The target was a bacterial sulfurtransferase, an enzyme of a class that moves sulfur between molecules. Its binding site was a mostly helical surface with a few adjoining loops, and the binder was a nanobody (VHH).

Target sequence: MKAWDAAGFPLERIGQMSVHELNARKASLQIIDVRSPGEWKKGHVPGAQHIFVPELAKRMAELDRNKPTAVYCGSGYRASIATSILKPQGFTDLWNVPGSWEAWKKAKLPVEGVDSK

Starting nanobody: QVQLQESGGGSVQAGGSLRLSCVASGSDYIIYAMDWYRQAPGKQRELVAGILRSGGIGYGDFVKGRFTISRDNAKNTVYLQMDSLKPEDTAVYYCAALAVDPSGIYDFYWGHGTQVTVSS

Computed backbone of the complex, before any changes:
């Protein structure tokens, strides 16, 4: 939509962090899972905090905007929405995770929060 | 405020097609993304498809290949073409928009939903 582009926001640079980098650094990162509650309950990245993306603007106060932050979803679309919400709000060290949860699962990395027990 | 109105829902036999529309209206907001979510009874809302202001498109895992999102910028309208419908696609389909006010605050806006029913 041309009117959107004309009035648009600065497209600031977002870091890119592989699932392997995320796994190596997860203890030191603020990690946000923006998937649905049902997806979250089926397993998530260890140490992640769950904020469903439509709620993120209202729940952003739960986050530390000065902490290095990685955002992921299922395949990447919702994470791009999340970074658009967070970046203008002073999250200065913000990372996308290419491939998101699908890449994490494909790489067979550790999973937390499965409610099968 | 941004207001969203869905249309095009209804009943169709399995294998059939429907085309959903969502018209956005309101003033003083810029729409950054328009999405379709769906919710079946007793289930959580899930992303079906979305389109960003930039033109980036995303689909939920289960709908890739069967559904196509598109938009008409002149009409502030997004469309969801749903082909090869299955009974499990039965749900209320919600239009959602990520919109931003002049101060740079993003928020999500929701339509009232349109029922899609697919019978076997």
């Amino acid at each position: 939509m041309k009117a959107w582009d004309a009035a648009g926001f600065p497209l600031e640079r977002i870091g890119q962090m592989s699932v392997h980098e995320l796994n190596a650094r997860k203890a030191s990162l603020q990690i946000i899972d923006v998937r649905s509650p049902g997806e979250w309950k089926k397993g998530h990245v260890p140490g992640a905090q769950h904020i469903f993306v439509p709620e993120l603007a209202k729940r952003m106060a739960e986050l530390d905007r000065n902490k290095p932050t990685a955002v992921y979803c299922g395949s990447g679309y919702r994470a791009s929405i999340a970074t658009s919400i967070l970046k203008p709000q002073g999250f200065t060290d913000l990372w996308n995770v290419p491939g998101s949860w699908e890449a994490w699962k494909k790489a067979k990395l550790p999973v937390e929060g499965v409610d099968s027990k | 405020q941004v207001q969203l109105q869905e249309s095009g829902g209804g009943s169709v036999q399995a294998g059939g097609s429907l085309r959903l529309s969502c018209v956005a209206s309101g003033s003083d907001y810029i729409i950054y993304a328009m999405d379709w979510y769906r919710q079946a009874p007793g289930k959580q809302r899930e992303l079906v498809a979305g389109i960003l202001r930039s033109g980036g498109i995303g689909y939920g895992d289960f709908v890739k290949g069967r559904f196509t999102i598109s938009r008409d910028n002149a009409k502030n309208t997004v469309y969801l073409q749903m082909d090869s419908l299955k009974p499990e696609d039965t749900a209320v389909y919600y239009c959602a928009a990520l919109a931003v006010d002049p101060s740079g605050i993003y928020d999500f806006y929701w339509g009232h939903g349109t029922q899609v029913t697919v019978s076997s």

Residues are numbered consecutively along each chain, without an antibody numbering scheme. The site included the target's Tyr77, Ile81 and Ile85, along with Phe52 and Pro54, a loop bearing Pro88 and Gln89, and Trp4 near the start of the chain. The starting nanobody met it with all three CDR loops and several framework residues. Every structure and outcome described here was predicted by a model, and none has been tested by experiment. Each variant was made from the best design so far and compared with it.

## Variant 1: positions 32 and 50

Swapping Tyr32 to Phe in CDR1 and Gly50 to Ser in CDR2 was predicted to destabilize the complex greatly. Tyr32 had rested against the target's Ser84, while Gly50 had just grazed the target's Tyr77. The model could not place the variant reliably, so there were no new contacts to examine. A serine may have crowded Tyr77, but the effects of the two swaps could not be separated. The starting design was retained.

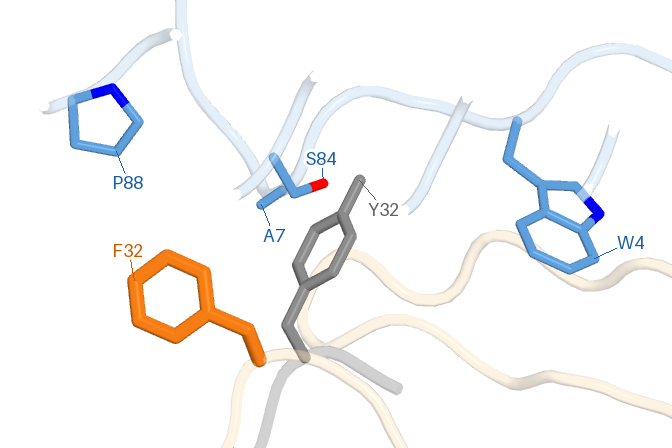
Tyr32 to Phe, with the old side chain in gray, the new one in orange, and the target's Trp4, Ala7, Ser84 and Pro88 in blue. These views use one predicted model apiece and draw its polar contacts as dashes; the description keeps to bonds found in a majority of the models.

## Variant 2: positions 32 and 108

With Tyr32 to Val in CDR1 and Phe108 to Tyr in CDR3, the nanobody was more likely to bind, by the model. Position 32 exchanged its contact with the target's Ser84 for one with Phe9, a suitable nonpolar partner for valine. Tyr108 lay against the target's Pro54 and Ile81 as phenylalanine had, preserving the ring while adding a hydroxyl. Either swap could have supplied the gain, and both were carried forward.

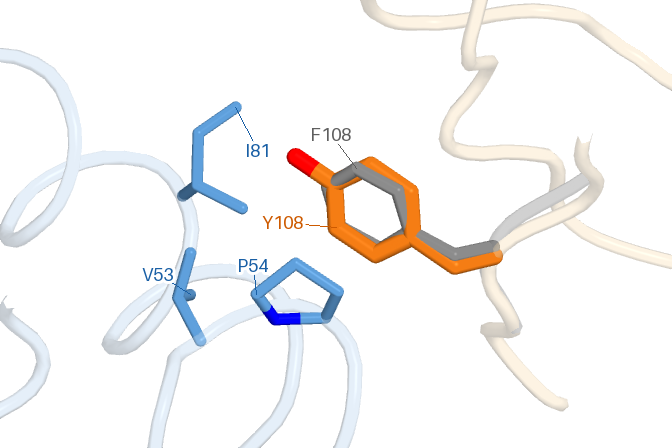
Phe108 to Tyr, with the target's Val53, Pro54 and Ile81.

## Variant 3: positions 54 and 106

Ser54 to Asn in CDR2, together with Tyr106 to Phe in CDR3, left predicted stability about the same. Neither residue at position 54 made lasting contact with the target. Phe106 kept the tyrosine's contacts with the target's Ile85 and Pro88 and also reached Phe9, which suggested that the ring mattered more than the hydroxyl at this stage. Neither swap was kept.

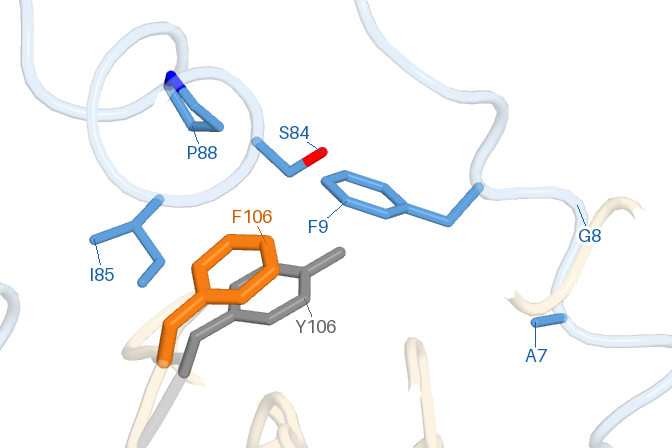
Tyr106 to Phe, among target residues including Phe9, Ser84, Ile85 and Pro88.

## Variant 4: positions 58 and 105

The model judged a variant with Gly58 to Ala in CDR2 and Ile105 to Arg in CDR3 less likely to bind. Ala58 sat against the target's Tyr77, which glycine had only brushed. Arg105 lightly touched the target's Gln89, whereas isoleucine had had no consistent partner. These added contacts did not explain the decline, and the pair was dropped.

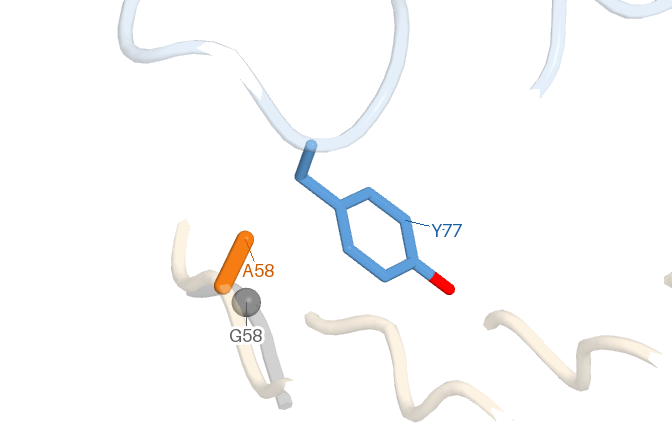
Gly58 to Ala, beside the target's Tyr77.

## Variant 5: positions 29 and 57

Tyr29 to Leu in CDR1 and Ile57 to Thr in CDR2 were together predicted to stabilize the complex. Leu29 grazed the target's Lys2, where tyrosine had made no lasting contact, and Thr57 touched the target's Tyr77 as lightly as isoleucine had.

The clearer changes lay elsewhere: the nanobody's framework Arg45 now met the target's Phe52, and its Ile51 met the target's Trp4. The benefit may therefore have been indirect, through a small adjustment in how the nanobody sat. Both swaps joined the best design so far.

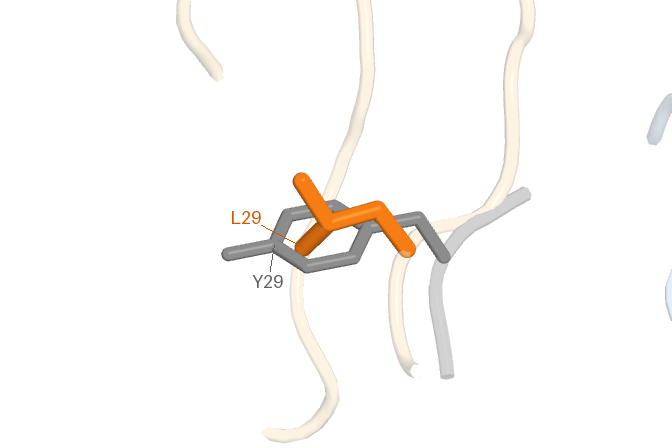
Tyr29 to Leu, with no target residue near enough to be drawn.

## Variant 6: positions 53 and 58

Two CDR2 swaps, Arg53 to His and Gly58 to Asp, made binding less likely in the model. Arg53 had hydrogen-bonded to the backbone of the target's Trp4 and lain against Trp4 and Asp5, while the shorter histidine held no stable contact. Asp58 gained a hydrogen bond to the target's Ser75 and closer contact with Tyr77.

The nanobody also shifted. Its Leu52 reached the target's Phe9, but its Met34, Ile51 and Arg71 all came away from Trp4. The losses around Trp4 plausibly outweighed the gains, and the variant was set aside.

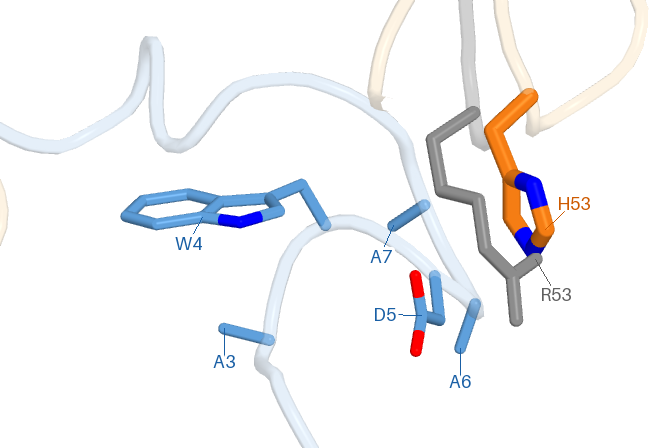
Arg53 to His, with the target's stretch from Ala3 to Ala7, including Trp4 and Asp5.

## Variant 7: position 33

On its own, Ala33 to Tyr in CDR1 was predicted to destabilize the complex severely. The alanine's methyl group had fitted against the target's Ile81, and with tyrosine there the model found no dependable binding arrangement. The likeliest reading was that the space had no room for a large aromatic ring. Ala33 stayed.

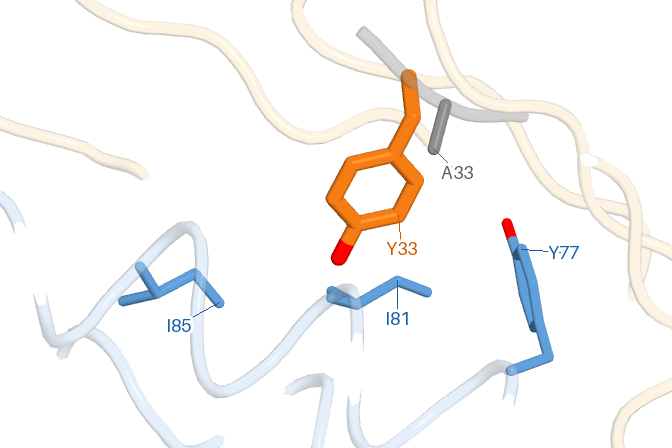
Ala33 to Tyr, with the target's Tyr77, Ile81 and Ile85.

## Variant 8: positions 29 and 106

Combining Leu29 to Trp in CDR1 with Tyr106 to Asp in CDR3 left the nanobody far less likely to bind, by the model. Leu29 had only skimmed the target's Lys2, whereas Tyr106 had covered the target's Ser84 and Ile85. The variant's placement was too uncertain to give contacts. Putting a short, charged side chain next to nonpolar Ile85 was a plausible cost, although the bulky tryptophan may have contributed. Both swaps were discarded.

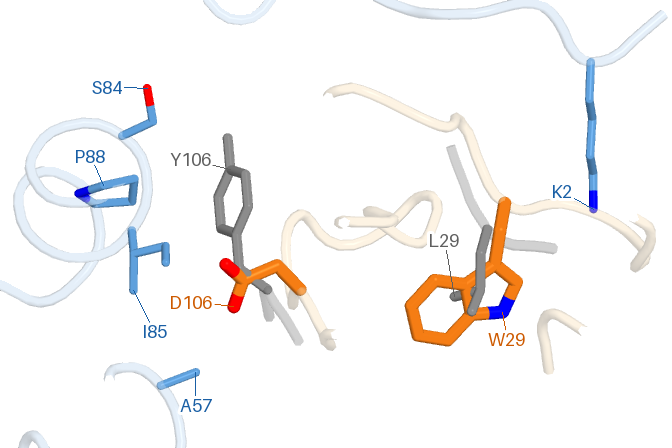
Tyr106 to Asp and Leu29 to Trp, laid onto the earlier design's pose, with the target's Lys2, Ala57, Ser84, Ile85 and Pro88.

## Variant 9: position 29

Predicted stability was essentially unchanged by Leu29 to Phe in CDR1. The faint contact with the target's Lys2 disappeared, as did the contact between the nanobody's Ile51 and the target's Trp4. Neither seemed to contribute much by itself. Leucine remained at position 29.

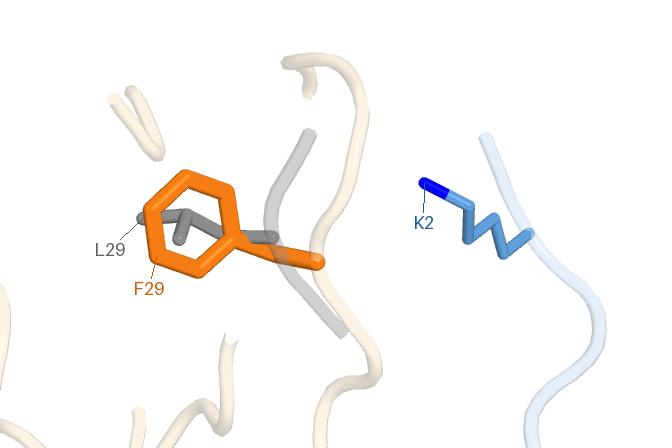
Leu29 to Phe, with the target's Lys2.

## Variant 10: positions 31 and 52

Ile31 to Ser in CDR1, paired with Leu52 to Tyr in CDR2, was predicted to destabilize the complex. The small, polar serine lost the isoleucine's contact with the target's Trp4. Tyr52 stayed against the target's Tyr77, added a hydrogen bond to its backbone and reached Ile81.

However, the nanobody moved, parting its Met34 and Ile51 from Trp4 and its Arg45 from the target's Phe52. The richer contacts at position 52 apparently did not make up for losses across the interface, and neither swap was adopted.

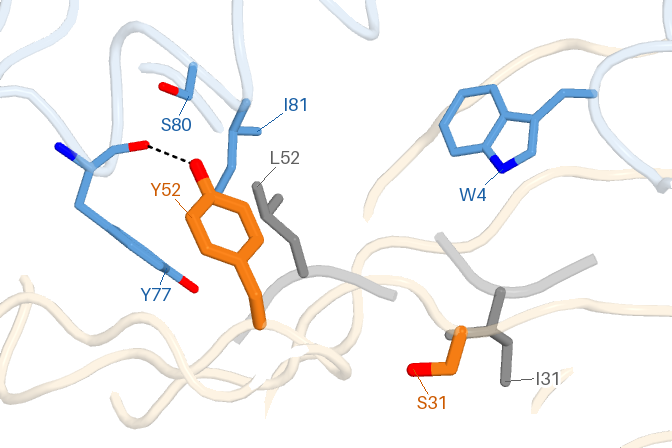
Leu52 to Tyr and Ile31 to Ser, with the target's Trp4, Tyr77, Ser80 and Ile81.

## Variant 11: positions 35 and 53

By the model, binding became much less likely after Asp35 to Tyr in CDR1 and Arg53 to Leu in CDR2. Both original residues had combined close packing with a hydrogen bond, Asp35 to the target's Tyr77 and Arg53 to the backbone of the target's Trp4. A leucine side chain cannot form such a bond, and tyrosine was probably too large to take over the aspartate's role. No trustworthy pose emerged to support either explanation, and the variant was dropped.

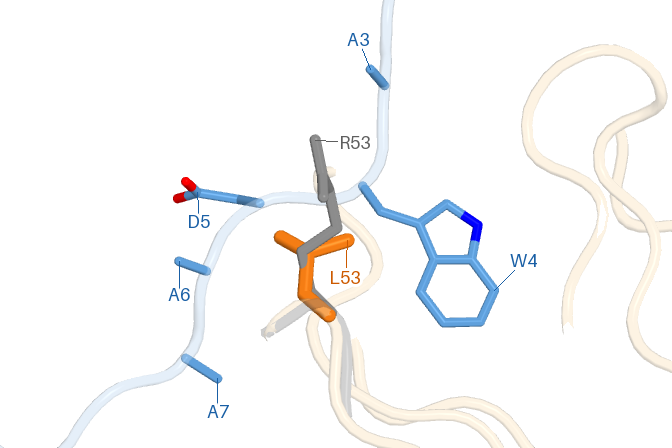
Arg53 to Leu, laid onto the earlier design's pose, with the target's Ala3 through Ala7.

## Variant 12: positions 57 and 108

Thr57 to Ile in CDR2 and Tyr108 to Phe in CDR3 restored two starting residues and were predicted to destabilize the complex strongly. The local contacts offered no explanation: position 57 still brushed the target's Tyr77, and position 108 still lay on Pro54 and Ile81. Elsewhere, the nanobody's Met34, Ile51 and Arg71 lost the target's Trp4. At least one of the two hydroxyl-bearing residues seemed to matter, perhaps for the seating of the nanobody, and Thr57 and Tyr108 both stayed.

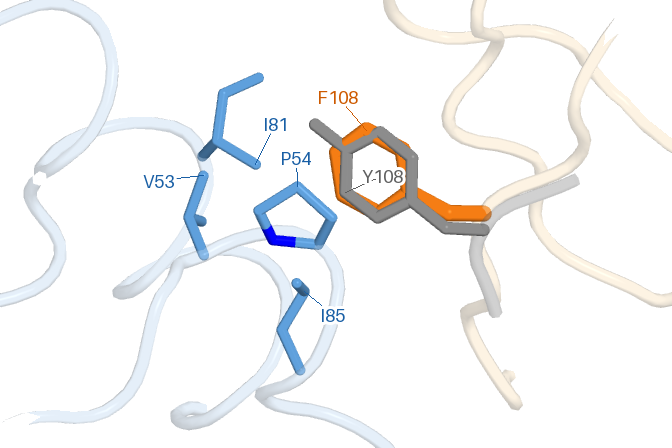
Tyr108 to Phe, with the target's Val53, Pro54, Ile81 and Ile85.

## Variant 13: positions 31 and 53

A variant carrying Ile31 to Phe in CDR1 and Arg53 to Ile in CDR2 was less likely to bind, according to the model. Both old side chains had engaged the target's Trp4, and neither new one found a steady partner. The nanobody's Met34 and Ile51 also left Trp4, and its Arg45 left the target's Phe52. Nonpolar character alone did not appear sufficient to hold the tryptophan, where shape and the arginine's hydrogen bond may have counted. The swaps were not kept.

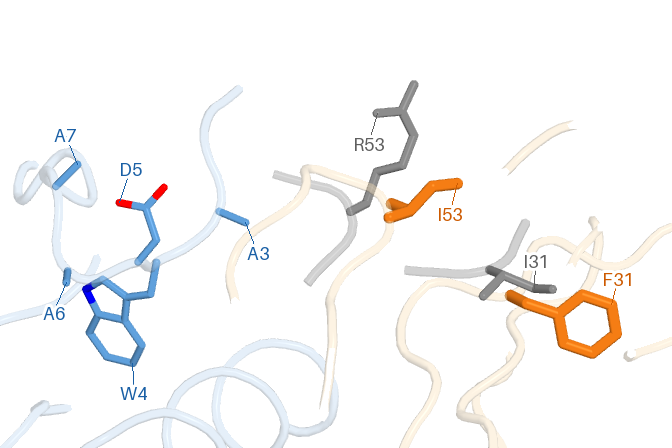
Arg53 to Ile and Ile31 to Phe, with the target's Trp4, Asp5 and neighboring alanines.

## Variant 14: positions 52 and 106

The model predicted that Leu52 to Val in CDR2 with Tyr106 to Ile in CDR3 would greatly destabilize the complex. Val52 still met the target's Tyr77, but Ile106 only skimmed Ala57, Ser84 and Ile85, the last two of which tyrosine had covered. The nanobody's Arg45 and Ile51 also lost the target's Phe52 and Trp4, respectively. A branched side chain may have been a poor substitute for a broad ring at position 106, though the valine could have shared the blame. Leu52 and Tyr106 were retained.

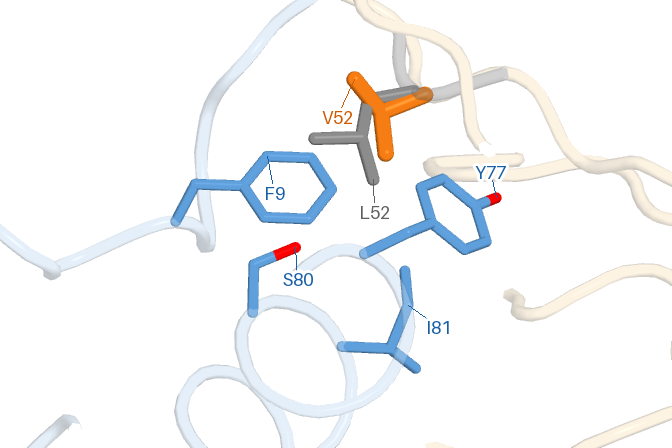
Leu52 to Val, with the target's Phe9, Tyr77, Ser80 and Ile81.

## Variant 15: position 107

With Asp107 to Glu in CDR3, the nanobody was about as likely to bind as before, by the model. Aspartate had been in glancing contact with the target's Ala57, and the longer glutamate kept the charge but settled on nothing. The nanobody's Ile51 again lost the target's Trp4 without evident cost. The swap was not carried forward.

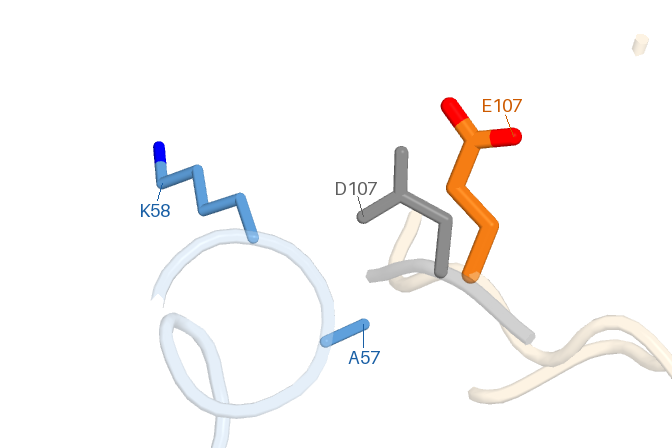
Asp107 to Glu, with the target's Ala57 and Lys58.

## Variant 16: position 104

A single CDR3 swap, Gly104 to Leu, was predicted to stabilize the complex. In the best design so far, glycine had only brushed the target's Gln89. Leucine rested its side chain on the target's Pro88 and made a backbone hydrogen bond to Gln89, a bond that glycine had also formed in the starting design. Covering the nonpolar proline ring probably added packing and may have steadied the loop for that bond. The swap was kept.

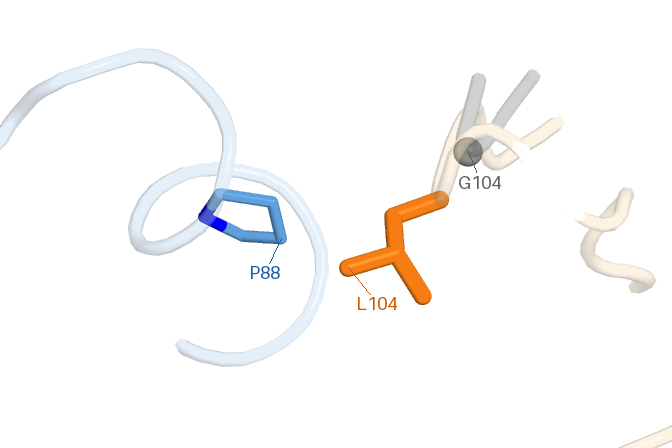
Gly104 to Leu, beside the target's Pro88.

## The resulting design

Variant 16 was the best design overall and, by the model, far more likely to bind than the starting nanobody, with a confidently predicted interface. It carried Tyr29 to Leu, Tyr32 to Val, Ile57 to Thr, Gly104 to Leu and Phe108 to Tyr.

Final nanobody: QVQLQESGGGSVQAGGSLRLSCVASGSDLIIVAMDWYRQAPGKQRELVAGILRSGGTGYGDFVKGRFTISRDNAKNTVYLQMDSLKPEDTAVYYCAALAVDPSLIYDYYWGHGTQVTVSS

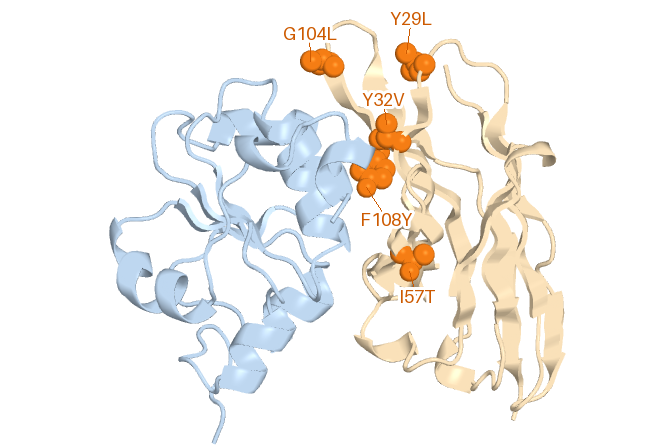
The whole final complex, with the target in pale blue, the nanobody in pale orange and the side chains that differ from the start as orange spheres.

## What the predictions favored

The predictions favored nonpolar and aromatic side chains over the target's isoleucines and prolines. In CDR3, Leu98 covered the target's Ile81 and Ile85, Tyr108 covered Pro54 and Ile81, and Leu104 covered Pro88, the only gain traced to a single swap. Position 106 appeared to need an aromatic ring against Ile85, and its tyrosine ended up also hydrogen-bonding to the backbone of the target's Ala7. Thr57 and Tyr108 were best kept together.

Around the target's Tyr77, the favored arrangement combined hydrogen bonds from the nanobody's Asp35 and Ile51 backbone with packing from Leu52. The framework contributed too: Tyr37, Arg45 and Trp110 lay over the target's Phe52 and Pro54 patch, Gln44 met Pro37 and Lys41, and Leu47 met Arg78. These framework positions were never varied, nor was the nanobody's Asp61, which ended near the like charge of the target's Glu39.

The clearest thing to avoid was a bulky ring in place of the nanobody's Ala33. On the weaker evidence of paired swaps, the predictions also disfavored removing the ring at position 106, enlarging Gly50 or Gly58, and replacing Ile31, Asp35, Leu52 or Arg53, although the Trp4 contacts of Ile31 and Arg53 were not among the final design's main ones. Extra contacts at a swapped residue were no guarantee of predicted binding, especially when the nanobody shifted and gave up packing elsewhere.